The starting design is a 121-residue nanobody that sits against a mostly helical surface of its target, a plasmid stabilization protein from Pseudomonadota. All structures and outcomes described here come from computation, and none has been measured.

Target sequence: MKPVQPRAAAETDIDRAFSHYWTHGGHPLAERFLDEYDNALVHIAHHPGTGSPRHARAVRVKGMRFWTLSHFPFAVFYVEHPDRIDVLRVLHQSSDLPRHLP

Starting nanobody: QVQLVESGGALVQPGGSLRLSCAASGFIYGIASMRWYRQAPGKEREWVAGIHVGSGIKSYEDSVEGRFTISRDDARNTVYLQMNSLKPEDTAVYYCAARIVDRDGLTSEYWGQGTQVTVSS

Predicted complex (target, then binder):
Amino acid sequence: MKPVQPRAAAETDIDRAFSHYWTHGGHPLAERFLDEYDNALVHIAHHPGTGSPRHARAVRVKGMRFWTLSHFPFAVFYVEHPDRIDVLRVLHQSSDLPRHLP
Amino acid sequence: QVQLVESGGALVQPGGSLRLSCAASGFIYGIASMRWYRQAPGKEREWVAGIHVGSGIKSYEDSVEGRFTISRDDARNTVYLQMNSLKPEDTAVYYCAARIVDRDGLTSEYWGQGTQVTVSS
Repeated sequence: MKPVQPRAAAETDIDRAFSHYWTHGGHPLAERFLDEYDNALVHIAHHPGTGSPRHARAVRVKGMRFWTLSHFPFAVFYVEHPDRIDVLRVLHQSSDLPRHLP
Repeated sequence: QVQLVESGGALVQPGGSLRLSCAASGFIYGIASMRWYRQAPGKEREWVAGIHVGSGIKSYEDSVEGRFTISRDDARNTVYLQMNSLKPEDTAVYYCAARIVDRDGLTSEYWGQGTQVTVSS
């Protein structure tokens, strides 16, 4: 099982999402968001090919896939390499993807 | 088998400090998060502080923010709670909880048995 490595932009995305849910629902809601993010990373680590490749061509990131959280409107964008999986971003489903991805 | 063991609880005077430790042992593939809870007599258990390992996010309950600091030693699978400026209302049994990833990628929640903190004259 390959290590899953969030990039700095994804870490910033998670900080912002956590702060948002903390503000609107306190610790219980913010913690559930992080738990679902962790579950998504575990899923990606075990089944990296199950994420959707839908946006890879439009944003010109070869091999990019995304996996959507079950109960939050966020998707984890990632790329699988031979030795690791990079998490590029964690974005709200309503985000303008070309603006937020290279 | 995974076990969490808290230590460091003691009797201290108001204004004093304590450092609690929570050591995770057993066959651990990874730790997703570690958290501290406390339960005073006759009250419900309440969340105190947490650290999310993957992001480094630390969070605190309002009444302890600025006085308590959570930290982690990755090499020892240990989380600490530094408690400064202790008040009588901080008197409680303090519990450590962790979400731990097993070898198969399944994540489960584990709890320690607690350590008593008493703040009294």

Numbering runs sequentially along each chain, not by an antibody scheme. The binder meets three acidic target residues: R35 in CDR1 pairs with E31, R99 in CDR3 pairs with D35, and H52 in CDR2 hydrogen-bonds to D38. Binder W47, I57 and S59 cover a patch that includes target F18 and W22, while binder Y29 rests on target M1.

## Mutant 1: R35H

Binder R35 lies against target E31 and forms a salt bridge with it. For R35H, predicted binding is much higher, and the edit is carried forward. The histidine hydrogen-bonds to E31, while binder H52 loses its packing on target Y37. A compact side chain may fit more easily in this design, but the contacts alone do not explain so large a gain.

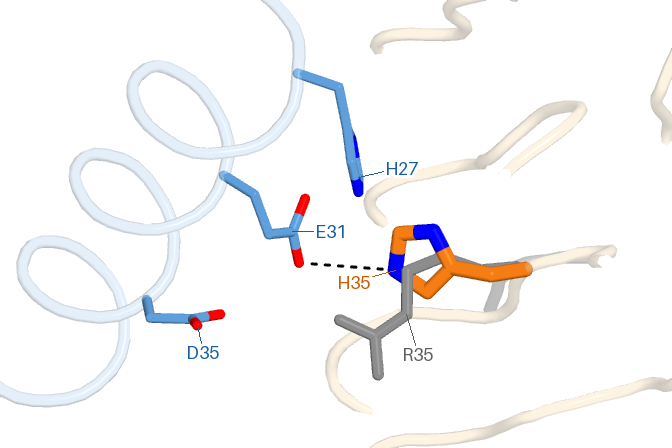
R35H, with the old side chain in gray, the new one in orange, and target H27, E31 and D35 in blue. In every panel, a dashed line is a polar contact in that particular model; only those that persist from model to model count as bonds in the text.

## Mutant 2: R103H

Binder R103, in CDR3, only grazes target H46. R103H leaves predicted affinity about unchanged and is not kept. The histidine has no lasting target contact, suggesting that this side chain contributes little.

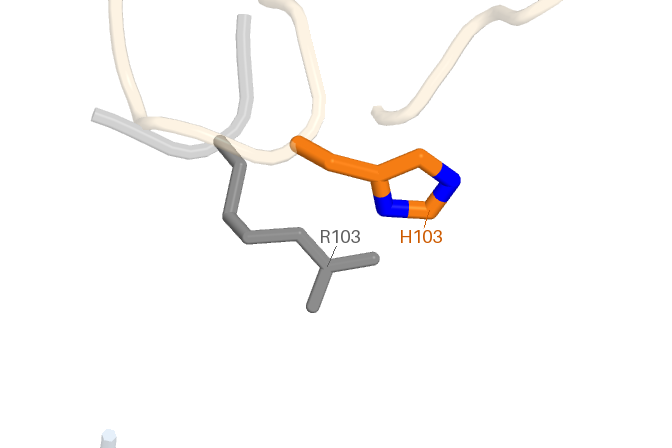
R103H, with no target residue near enough to draw.

## Mutant 3: H52W

Binder H52 packs against target L34 and D38 and hydrogen-bonds to the latter. Relative to the best design so far, H52W makes the modelled interaction much weaker. No reliable pose emerges, but the larger ring probably struggles to fit while preserving that bond.

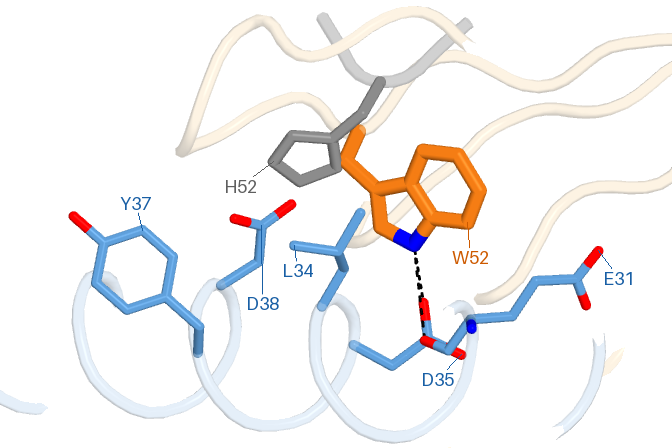
H52W among target E31, L34, D35, Y37 and D38.

## Mutant 4: R99S

Binder R99 rests on target D35 and forms a salt bridge with it. With R99S installed, the nanobody is expected to be a far inferior binder. Its placement becomes uncertain, plausibly because serine has neither the reach nor the charge to replace arginine.

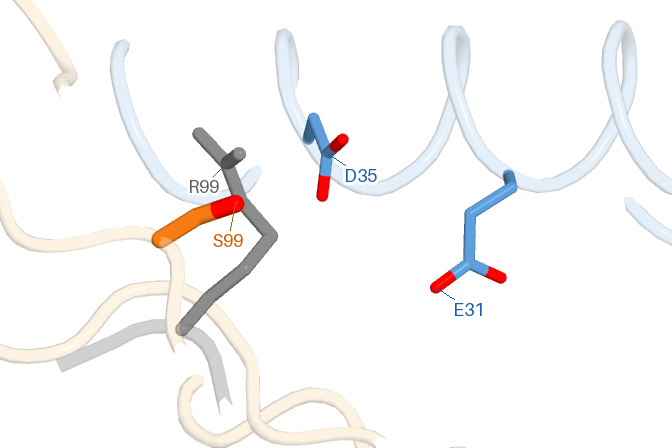
R99S near target E31 and D35.

## Mutant 5: A32K

Binder A32, in CDR1, just brushes target D38. After A32K, predicted binding deteriorates sharply, leaving no dependable pose to inspect. Lysine might seem a natural partner for this acidic surface, but its charged tip may be unable to reach a carboxylate at a useful angle.

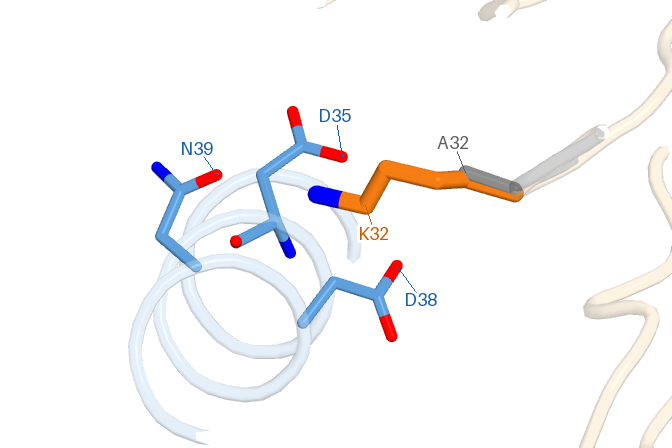
A32K laid onto the earlier design's pose, with target D35, D38 and N39.

## Mutant 6: S33R

The neighboring binder residue, S33, makes only glancing contact with target E31. For S33R, computed binding is much lower. The complex cannot be modelled with confidence, though arginine may simply need more room than this position offers.

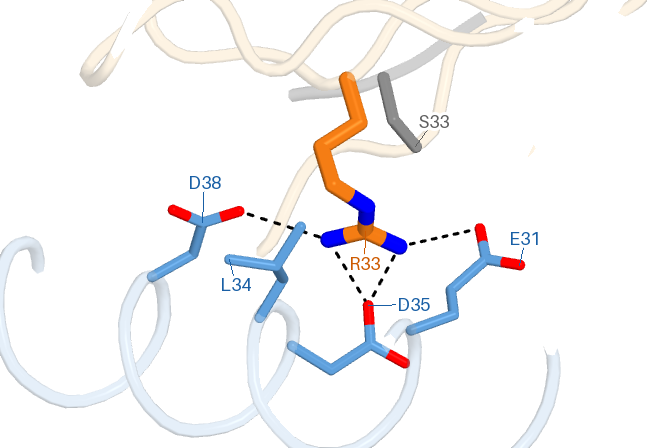
S33R beside target E31, L34, D35 and D38.

## Mutant 7: H52N

Binder H52 combines packing on target L34 and D38 with a hydrogen bond to D38. H52N greatly lowers predicted affinity, and no clear binding arrangement remains. Asparagine can also donate a hydrogen bond, so histidine's ring shape and reach probably matter too.

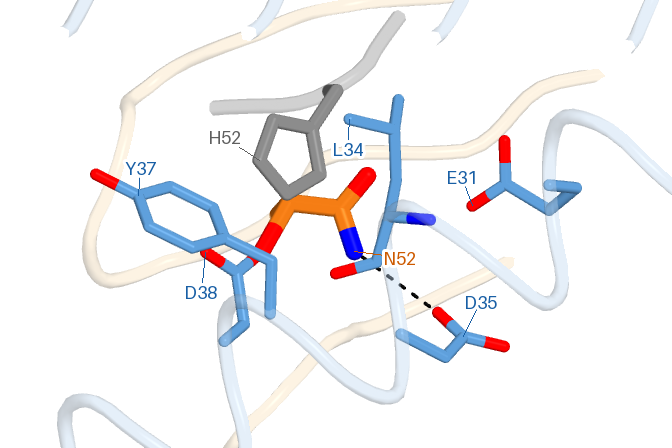
H52N with target E31, L34, D35, Y37 and D38.

## Mutant 8: H52F

H52F replaces the same histidine, facing target L34 and D38, with a nonpolar ring. Compared with the best design so far, the predicted interaction is much weaker. The pose is unresolved, but phenylalanine cannot supply the hydrogen bond to D38, suggesting that a ring alone is insufficient.

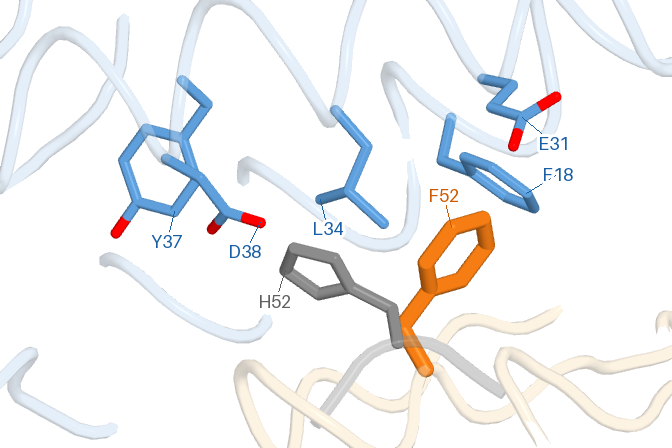
H52F among target F18, E31, L34, Y37 and D38.

## Mutant 9: I57L

Binder I57, in CDR2, nestles against target I14 and F18. With I57L in place, the nanobody is predicted to be a much poorer binder, with no trustworthy pose. Leucine matches isoleucine in size and is similarly hydrophobic, so the position of the branch likely matters.

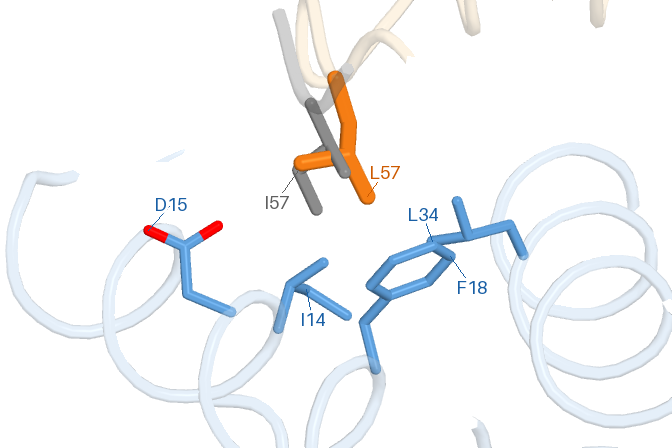
I57L near target I14, D15, F18 and L34.

## Mutant 10: R99I

R99I puts a hydrophobic side chain where the binder's arginine pairs with target D35. Modelled binding deteriorates greatly, and the nanobody cannot be placed reliably. Since both serine and isoleucine fare badly here, the lost salt bridge is the likely common cause.

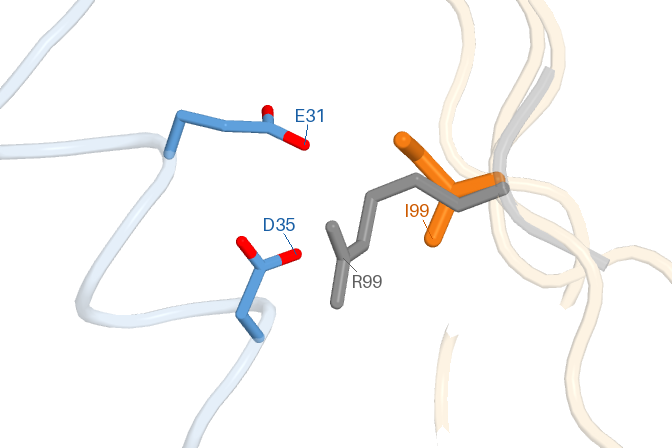
R99I laid onto the earlier design's pose, with target E31 and D35.

## Mutant 11: A32L

Binder A32 scarcely reaches target D38. For A32L, predicted binding is higher, and the edit joins R35H in the best design so far.

Leucine packs against D38. Binder H52 also regains its contact with target Y37, and binder R99 adds a salt bridge to target D38 and a hydrogen bond to target N39. Leucine probably fills a gap and settles its neighbors, without the cost of partly burying a charge that lysine may incur here.

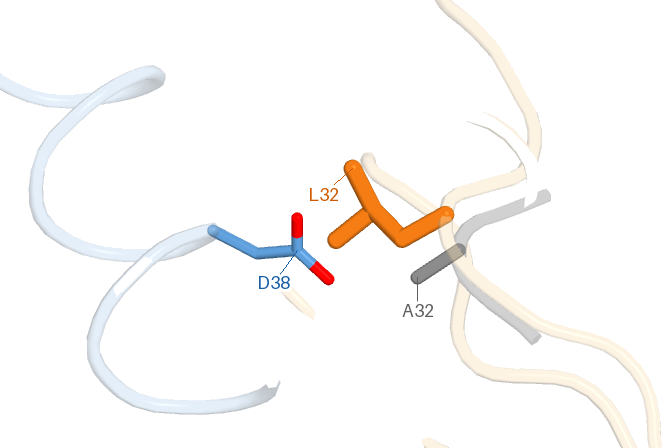
A32L beside target D38.

## Mutant 12: I100V/D104Y/L106R

All three edits lie in the binder's CDR3, where I100 and L106 make no consistent target contact and D104 skims target H46. Together they raise predicted affinity, and all are carried forward.

V100 and R106 still lack steady contacts, and Y104 only brushes H46. Nearby, binder V101 now packs against target V42, and binder R103 gains a backbone hydrogen bond to H46, while binder R99 loses its salt bridge to target D38. The loop may be better seated, but no single edit can take the credit.

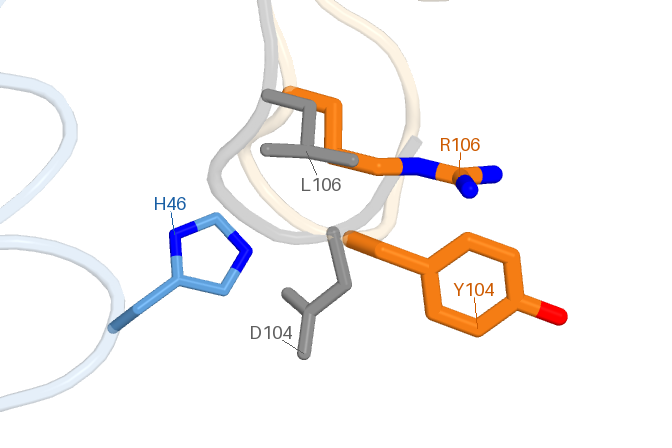
D104Y and L106R with target H46.

## Mutant 13: I57V

Binder I57 now leans on target F18, and I57V shortens it by one carbon. Relative to the best design so far, the computed interaction is much weaker. The nanobody adopts a different pose, with valine against target W22. Taken with I57L, this suggests that the site depends on isoleucine's length as well as its branching.

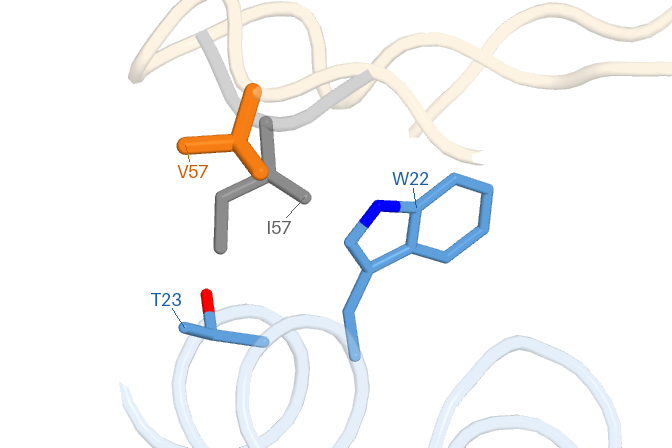
I57V with the old binder laid onto the new pose, near target W22 and T23.

## Mutant 14: H35R/V101A/R103I

Binder H35 touches and hydrogen-bonds to target E31, V101 rests on target V42, and R103 has a backbone hydrogen bond to target H46. With H35R/V101A/R103I installed, the nanobody is predicted to be a roughly equivalent binder, and the edits are not kept.

R35 forms salt bridges with target E31 and D35, and binder W47 gains a hydrogen bond to target H27. A101 nearly loses touch with V42, while I103 retains the backbone bond. Gains and losses may cancel, or each may be small.

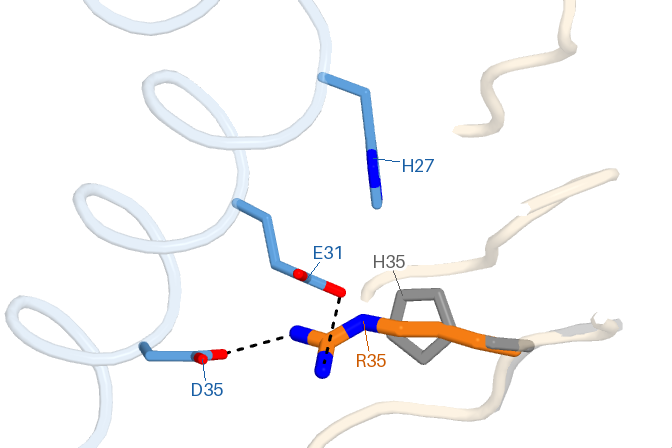
H35R from the triple mutant, with target H27, E31 and D35.

## Mutant 15: H52N

H52N returns in a design where binder H52 packs against target L34, Y37 and D38 and hydrogen-bonds to D38. Predicted binding again deteriorates sharply. The pose changes, with asparagine hydrogen-bonding to target S19 and touching target W22. The edits kept since the earlier attempt apparently cannot make up for losing the histidine.

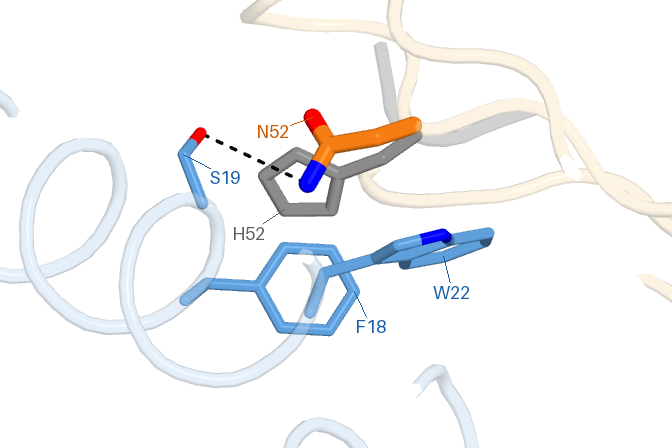
H52N with the old binder laid onto the new pose, near target F18, S19 and W22.

## Mutant 16: H35R

H35R alone restores the starting arginine where binder H35 touches and hydrogen-bonds to target E31. Predicted binding holds about steady, so histidine stays. Arginine again forms salt bridges with target E31 and D35, and binder W47 hydrogen-bonds to target H27, without a net benefit. Histidine's large early advantage therefore seems to depend on the surrounding sequence.

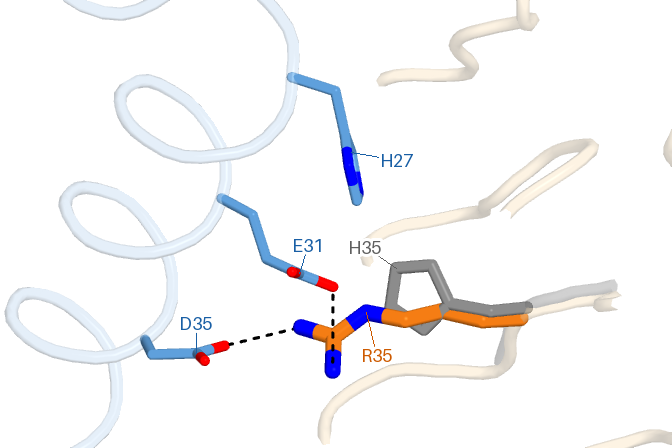
H35R alone, with target H27, E31 and D35.

## What the target wants

The best design overall carries A32L/R35H/I100V/D104Y/L106R. It has a confidently modelled interface and is predicted to bind far better than the starting nanobody.

Final nanobody: QVQLVESGGALVQPGGSLRLSCAASGFIYGILSMHWYRQAPGKEREWVAGIHVGSGIKSYEDSVEGRFTISRDDARNTVYLQMNSLKPEDTAVYYCAARVVDRYGRTSEYWGQGTQVTVSS

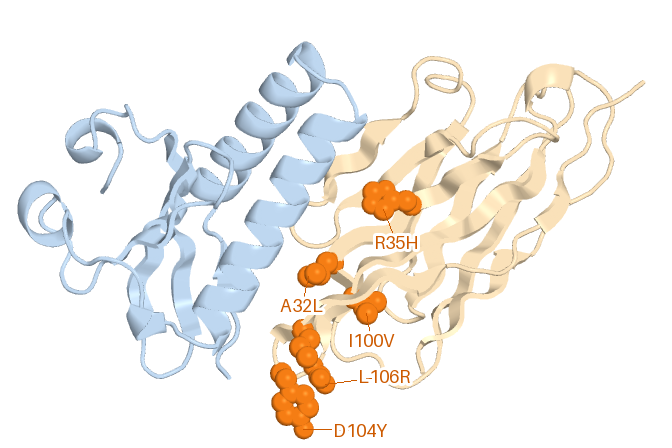
The final complex, with the target in pale blue, the binder in pale orange, and side chains that differ from the start as orange spheres.

The predictions favor three binder residues over every replacement tried: H52, a compact hydrogen-bonding ring against target L34, Y37 and D38; R99, a long positive side chain for target D35; and I57, a closely fitting hydrophobic side chain on target F18. They also favor leucine at binder position 32, against target D38. At position 35, histidine and arginine serve target E31 about equally once the other edits are present.

Binder Y29, W47 and S59 add packing, though no edit tests them. CDR3 lies along target V42 and makes backbone hydrogen bonds to target H46 from binder R103 and G105, and this part of the loop appears more tolerant of side-chain changes.

The predictions argue against replacing binder H52, I57 or R99, even with close relatives in the case of I57, and against adding lysine at position 32 or arginine at 33 merely because the facing surface is acidic.